Client: What is the target, and where is its site?

Consultant: It is an archaeal CBS domain protein, possibly just one domain of it. The site is a mostly helical surface with adjoining loops. Every structure and outcome here is computed, and none rests on binding measurements.

Client: The target sequence is MLPELTEIGKRRRKLGLKQAQLARLAQVSQSMIAKIESGKIDPSFSKTKQIFEALEQQEHGERLTARDILTKNIISVNASEKLTHAIGLMKKHDISQLPVFSGENVVGSITEETILEKISSVDESTGRTGKQQDLSKLKISDVMDEPFPRVTEDTPSSLLGSLLAHSKAVLIVRKEKIIGIVTKADLLKTISA

The starting 63-residue minibinder, which receives the mutations, is NPPERESYFADIRYFMARVLKRLYKKKKINDEEFEEFMKEFEGADPEDVEEKFREFVRKIKKQ

Modelled complex:
Amino acid sequence: MLPELTEIGKRRRKLGLKQAQLARLAQVSQSMIAKIESGKIDPSFSKTKQIFEALEQQEHGERLTARDILTKNIISVNASEKLTHAIGLMKKHDISQLPVFSGENVVGSITEETILEKISSVDESTGRTGKQQDLSKLKISDVMDEPFPRVTEDTPSSLLGSLLAHSKAVLIVRKEKIIGIVTKADLLKTISA
Amino acid sequence: NPPERESYFADIRYFMARVLKRLYKKKKINDEEFEEFMKEFEGADPEDVEEKFREFVRKIKKQ
Repeated sequence: MLPELTEIGKRRRKLGLKQAQLARLAQVSQSMIAKIESGKIDPSFSKTKQIFEALEQQEHGERLTARDILTKNIISVNASEKLTHAIGLMKKHDISQLPVFSGENVVGSITEETILEKISSVDESTGRTGKQQDLSKLKISDVMDEPFPRVTEDTPSSLLGSLLAHSKAVLIVRKEKIIGIVTKADLLKTISA
Repeated sequence: NPPERESYFADIRYFMARVLKRLYKKKKINDEEFEEFMKEFEGADPEDVEEKFREFVRKIKKQ
């Protein structure tokens, strides 16, 4: 049994969604949403189901926190290791981002973009193009970027989404210890149920 | 060349090919640029691959 049609507008507004946004999520026209909410039409069962499924997915996603989403198995590297080790792990696990540790402390990050920027830069100190740094001689500490953002396990999924617009990963902590990692792929799993 | 050196070159080739494919999918390079570099990349001696990739990336950034 589908909920009453009068709930569509109420639940949409509670989620902070505009009619156009709900229409996109439900794969229906904005005019259909407007007409349904004004009581001018009764949509087909198929269209009604699409709309309520979109609402339910959004409501479910808003209740989720980092604890519900994180991946516990963090694939990482040590700052003292060779850059080629990081490349090897990216290949082995088909991933594009790695936290960098020194001992138990996170001290940096390395991504495909980090490595690309190092590869593409001219060595300003030497000016030699034919004698550029051999990647096989670089340490991760030579190229790493700032650490990924760290947030608590109670952090809402919406905030994780916002952070992941600007970072490749987010580290999840419990009592000052890193317990997991969240990527866009992790968030997508919660949406495409 | 030692076996570890061959593994290094294989890993570098893999990484660079992966980056090139992403640039193509994001429309940062066109069909002609993608095909041209793929031919140069596959035809290069292992020791030259890294420098050829650097030259390619610098060329793209100047556009």

Does p.Glu50Asp make it bind better?

Consultant: Binder Glu50, in helix 3, has no assignable contacts because the starting design has no reliable pose. Predicted binding stays about the same. The pose remains uncertain, and the start remains our reference, the best design so far.

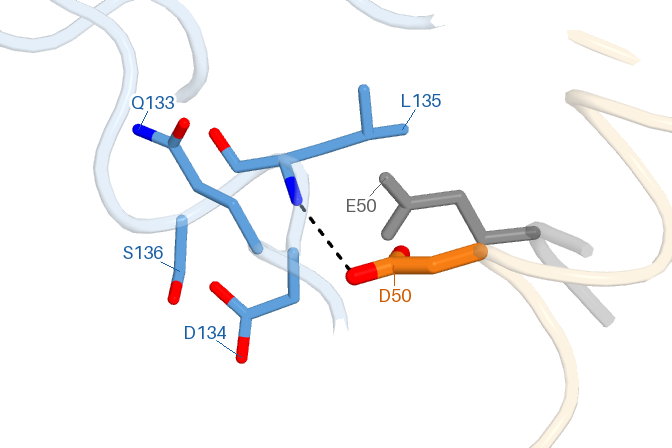
Binder p.Glu50Asp near target Asp134 and Leu135, with the old side chain gray, the new one orange and target residues blue. Dashes in these pictures mark polar contacts in a single prediction; the text follows the consensus of the predictions, so the two can differ.

Client: How would binding shift with p.Tyr8Asn + p.Arg54Tyr?

Consultant: These binder positions, in helices 1 and 3, also lack known partners. Predicted binding hardly shifts, and no dependable pose emerges.

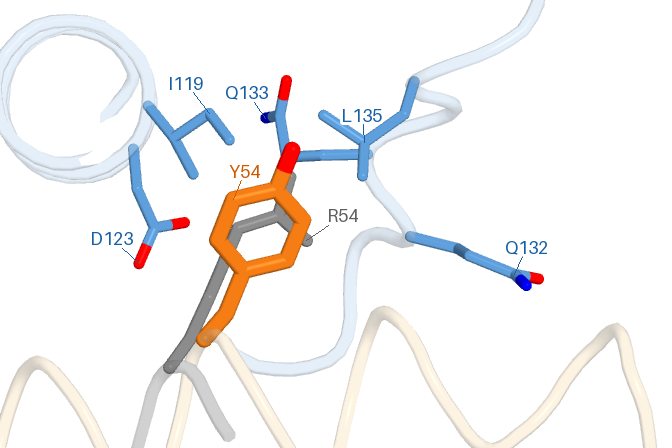
Binder p.Arg54Tyr with target Ile119, Asp123 and Leu135.

Client: How would p.Tyr8His + p.Asp11Leu change the interaction?

Consultant: Both sit in binder helix 1, without established contacts. The pair is predicted to strengthen it and becomes the reference. His8 hydrogen-bonds to target Thr84 and touches Ser136, while Leu11 rests on target Thr84 and Gly88. Replacing a charge with a hydrophobic group may help seat the helix, though neither mutation is isolated.

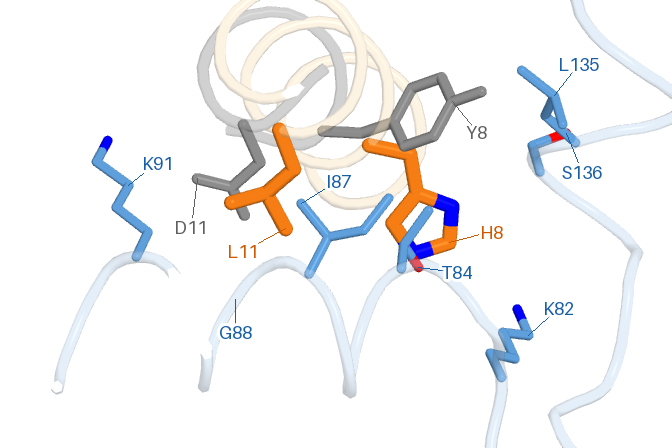
Binder p.Tyr8His + p.Asp11Leu with target Thr84, Gly88 and Ser136.

Client: How do you rate p.Leu11Met + p.Ile12Phe?

Consultant: Binder Leu11 meets target Thr84 and Gly88, and Ile12 meets target Thr84 and Leu135. The pair is predicted to be harmful. The pose becomes uncertain, perhaps because longer or bulkier side chains fit poorly here.

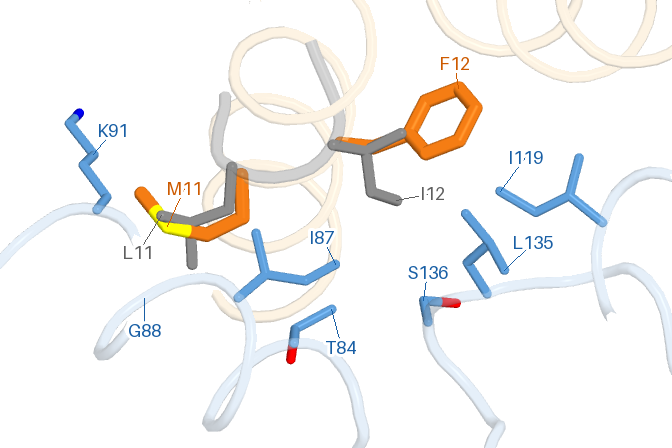
Binder p.Leu11Met + p.Ile12Phe with target Thr84, Gly88 and Leu135.

Client: What happens with p.Phe9Trp + p.Tyr14Phe?

Consultant: In binder helix 1, Phe9 has no lasting contact and Tyr14 leans on target Lys91. Predicted binding stays put. Trp9 only grazes target Asp134, and Phe14 keeps the lysine contact, suggesting the hydroxyl is dispensable.

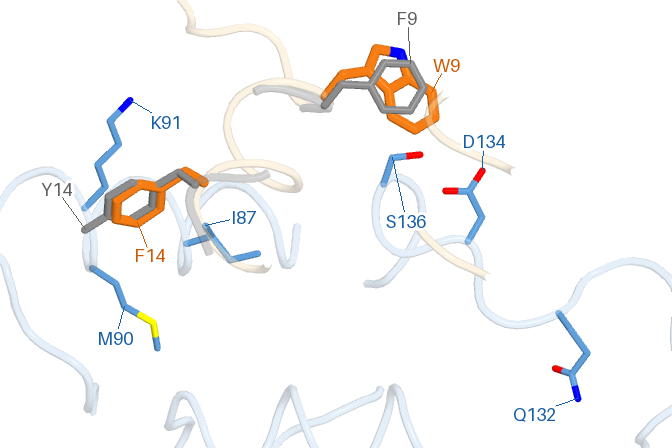
Binder p.Phe9Trp + p.Tyr14Phe with target Lys91 and Asp134.

Client: How does p.Glu51Gln fare against the reference?

Consultant: Binder Glu51, in helix 3, has no regular partner. The variant fares about equally in the predictions. Gln51 hydrogen-bonds to target Gln132, but such a bond may gain little over bonding to water.

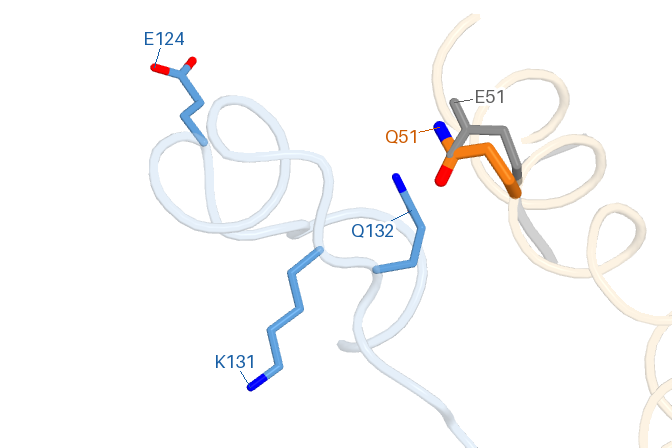
Binder p.Glu51Gln with target Gln132.

Client: Does p.Arg22Phe + p.Glu51Lys improve binding?

Consultant: Binder Arg22, in helix 1, forms a salt bridge with target Glu112, while Glu51 is free. No, predicted binding is worse. The pose is no longer reliable, plausibly because phenylalanine cannot pair with the acid, though Lys51 may contribute.

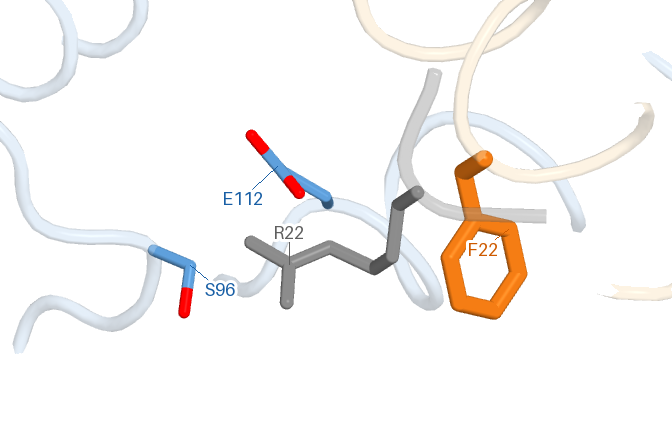
Binder p.Arg22Phe with target Ser96 and Glu112.

Client: How would binding shift with p.Phe9Lys + p.Pro46Leu?

Consultant: Neither binder Phe9 nor Pro46, in a loop, consistently touches the target. Predicted binding is about unchanged, probably because the replacements stay out of contact too.

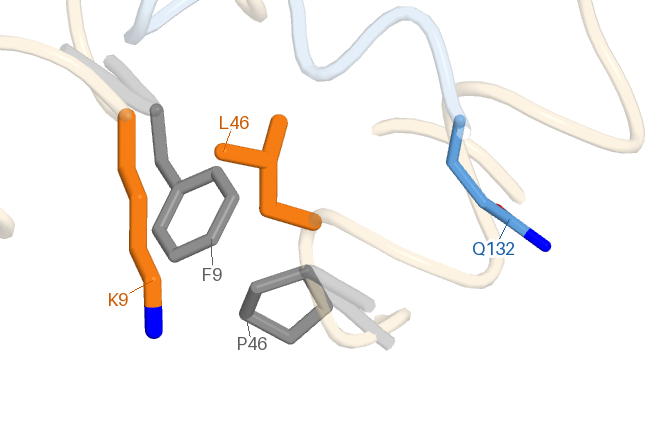
Binder p.Phe9Lys + p.Pro46Leu with target Gln132.

Client: What would p.Leu11Tyr + p.Val57Phe do to the interaction?

Consultant: Binder Leu11 lies against target Thr84 and Gly88, and Val57, in helix 3, against target Ser120. The pair is predicted to weaken it greatly. No trustworthy pose remains, and either ring could be too large where the helices approach closely.

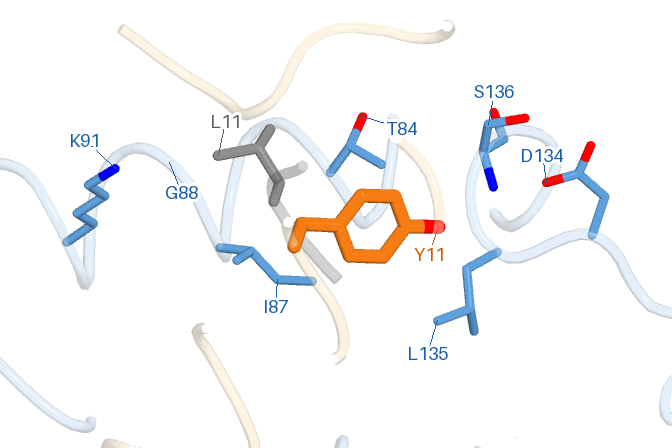
Binder p.Leu11Tyr with target Thr84, Ile87 and Gly88.

Client: Your rating of p.Phe9Asn + p.Glu50Phe?

Consultant: Binder Phe9 is unengaged, and Glu50 now rests on target Leu135. The prediction is neutral. Asn9 finds no partner and Phe50 adds target Ile119, but binder Lys61 loses target Ser120 and binder Glu47 nears the like-charged target Asp134, possibly cancelling any gain.

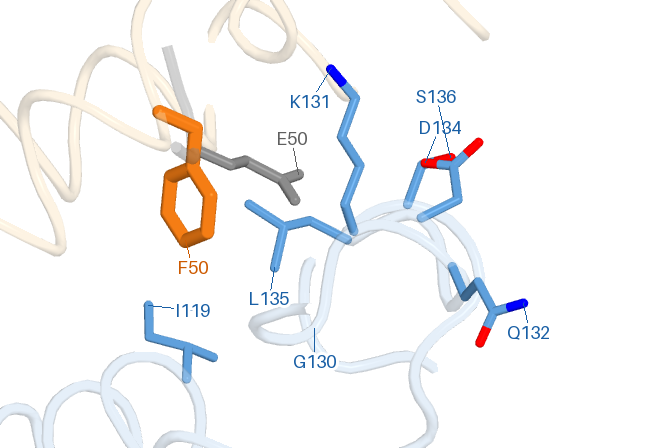
Binder p.Glu50Phe with target Ile119 and Leu135.

Client: What happens with p.Tyr14Trp + p.Val57Ala?

Consultant: Binder Tyr14 contacts target Lys91, and Val57 target Ser120. Predicted binding rises sharply, making this the reference. Trp14 spreads across target Ile87, Met90 and Lys91, Ala57 meets target Leu116 and Ser120, and binder Arg18 gains a salt bridge to target Asp94. The broader ring may bury more nonpolar surface while alanine lets helix 3 settle closer, but their shares cannot be separated.

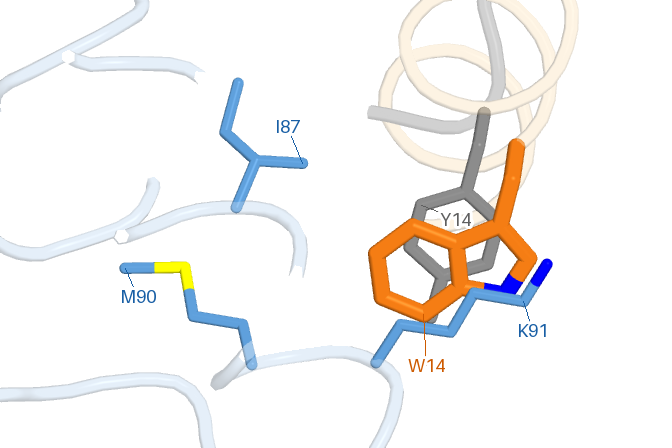
Binder p.Tyr14Trp with target Ile87, Met90 and Lys91.

Client: How does p.Glu50Asp fare on this reference?

Consultant: Binder Glu50 touches target Leu135 and hydrogen-bonds to its backbone, close to the like-charged target Asp134. The variant is predicted to fare better and is carried forward. Asp50 keeps the same contacts, so they don't explain the gain. Elsewhere, binder Phe15, Phe53 and Ala57 pick up target Leu116, Ile115 and Ile119, respectively, hinting at a snugger fit. A mutation that was neutral in the first step can evidently matter once there is a defined pose.

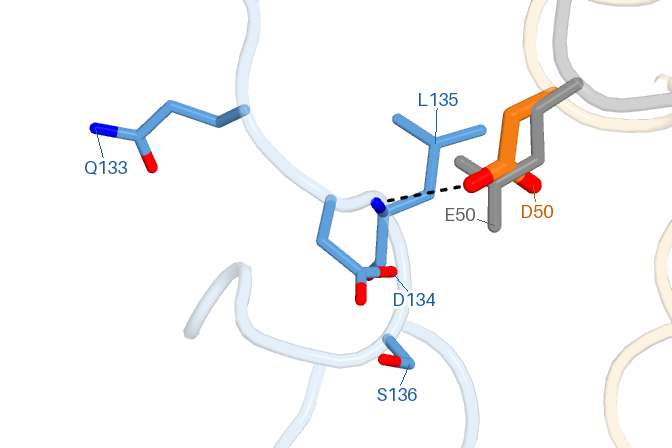
Binder p.Glu50Asp with target Asp134 and Leu135.

Client: Does p.Arg18Glu + p.Ala57Ile help binding?

Consultant: Binder Arg18, in helix 1, forms salt bridges with target Asp94 and Glu112, and Ala57 sits against target Ile119 and Ser120. No, predicted binding is far worse. Glu18 merely brushes target Glu112, and Ile57 trades its partners for target Leu116. Charge reversal beside acids and crowding under helix 3 are both plausible causes.

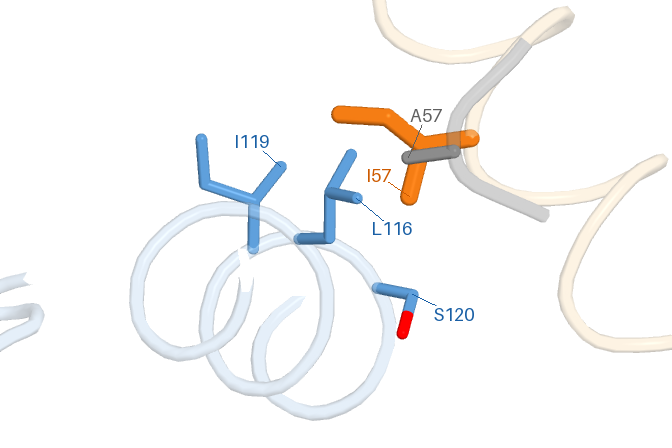
Binder p.Ala57Ile with target Leu116, Ile119 and Ser120.

Client: How would binding shift with p.Lys61Met?

Consultant: Binder Lys61, in helix 3, pairs with target Glu117 and touches Ser120. No real shift is expected. Met61 lies along target Leu116, Glu117 and Ser120, so packing may compensate for the lost salt bridge.

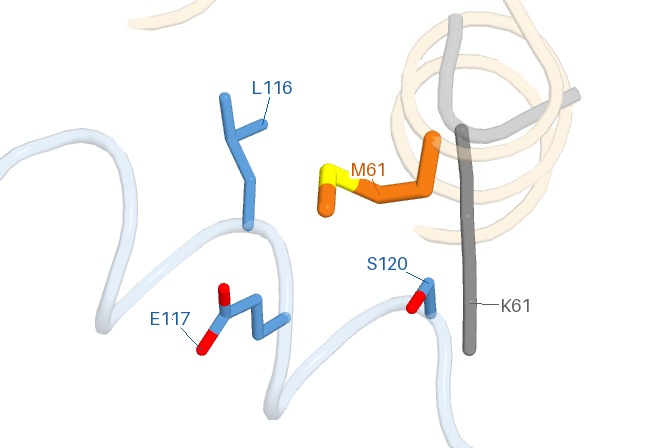
Binder p.Lys61Met with target Leu116, Glu117 and Ser120.

Client: How would p.Trp14Gln + p.Glu51Ser change the interaction?

Consultant: Binder Trp14 covers target Ile87, Met90 and Lys91, while Glu51 has no steady partner. The modelled interaction weakens greatly. Gln14 keeps only target Lys91, adding a hydrogen bond, and binder Phe15, Val19 and Ile60 lose target Leu116. Ser51 remains out of contact, so losing the ring is the likelier cause.

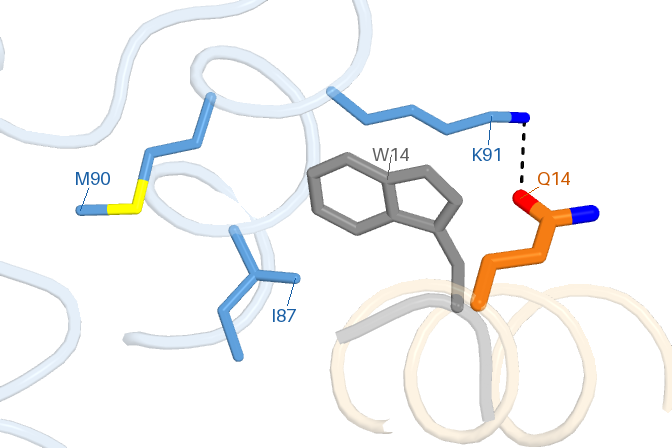
Binder p.Trp14Gln with target Ile87, Met90 and Lys91.

Client: How do you rate p.Arg22Lys + p.Arg54Lys?

Consultant: Binder Arg22 pairs with target Glu112, and Arg54 touches target Ile119 and hydrogen-bonds to the Gln133 backbone. The pair is predicted to be beneficial and becomes the reference. Both lysines retain those contacts. Lys22 adds a hydrogen bond to target Ser96, while Lys54 adds a salt bridge to target Asp123 and packing against Val122 and Leu135. Slimmer cations may fit better, though either could be responsible.

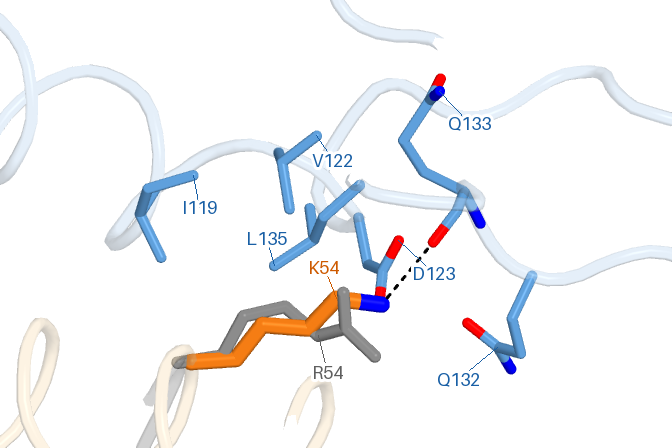
Binder p.Arg54Lys with target Ile119, Val122, Asp123 and Leu135.

Client: What happens with p.Ser7Arg + p.Asp45Glu?

Consultant: Both binder residues lie in loops, without persistent contacts. Predicted binding stays level, so the reference stands. Arg7 only skims target Gly88 and Glu45 finds no partner, probably leaving both peripheral.

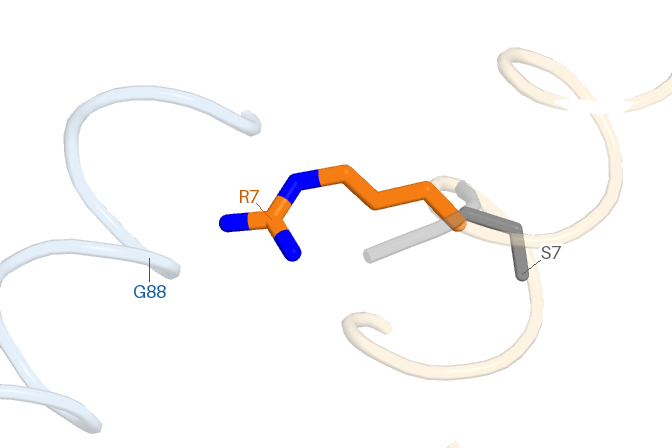
Binder p.Ser7Arg with target Gly88.

Client: Which design is best overall?

Consultant: The one carrying p.Tyr8His + p.Asp11Leu + p.Tyr14Trp + p.Arg22Lys + p.Glu50Asp + p.Arg54Lys + p.Val57Ala. It is predicted to bind far better than the start, with a confidently modelled interface.

Its sequence is NPPERESHFALIRWFMARVLKKLYKKKKINDEEFEEFMKEFEGADPEDVDEKFKEFARKIKKQ

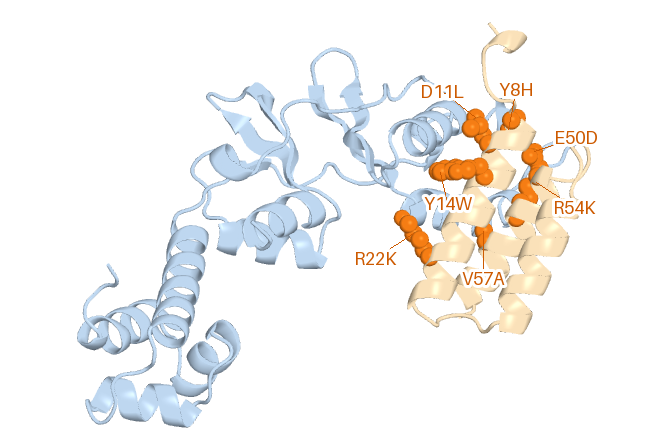
The final complex, with the target pale blue, the binder pale orange and side chains that differ from the start as orange spheres.

Client: So what does this target want from a binder?

Consultant: The predictions favor nonpolar packing from two helices, flanked by positive charges. In binder helix 1, that means His8 near target Thr84, Leu11 against target Gly88, a broad Trp14 over target Ile87, Met90 and Lys91, and Phe15 on target Ile115 and Leu116. Binder Arg18 and Lys22 answer the acidic patch of target Asp94 and Glu112.

In binder helix 3, they favor a short Asp50 at the target Leu135 backbone, Phe53 on target Ile119 and Leu135, Lys54 reaching target Asp123, and a small Ala57 against target Ser120. Binder positions 9, 45, 46 and 61 appear tolerant.

They argue against bulkier residues at binder positions 11, 12 and 57, losing the ring at 14, and removing the positive charge at 18 or 22, although each warning comes from paired mutations.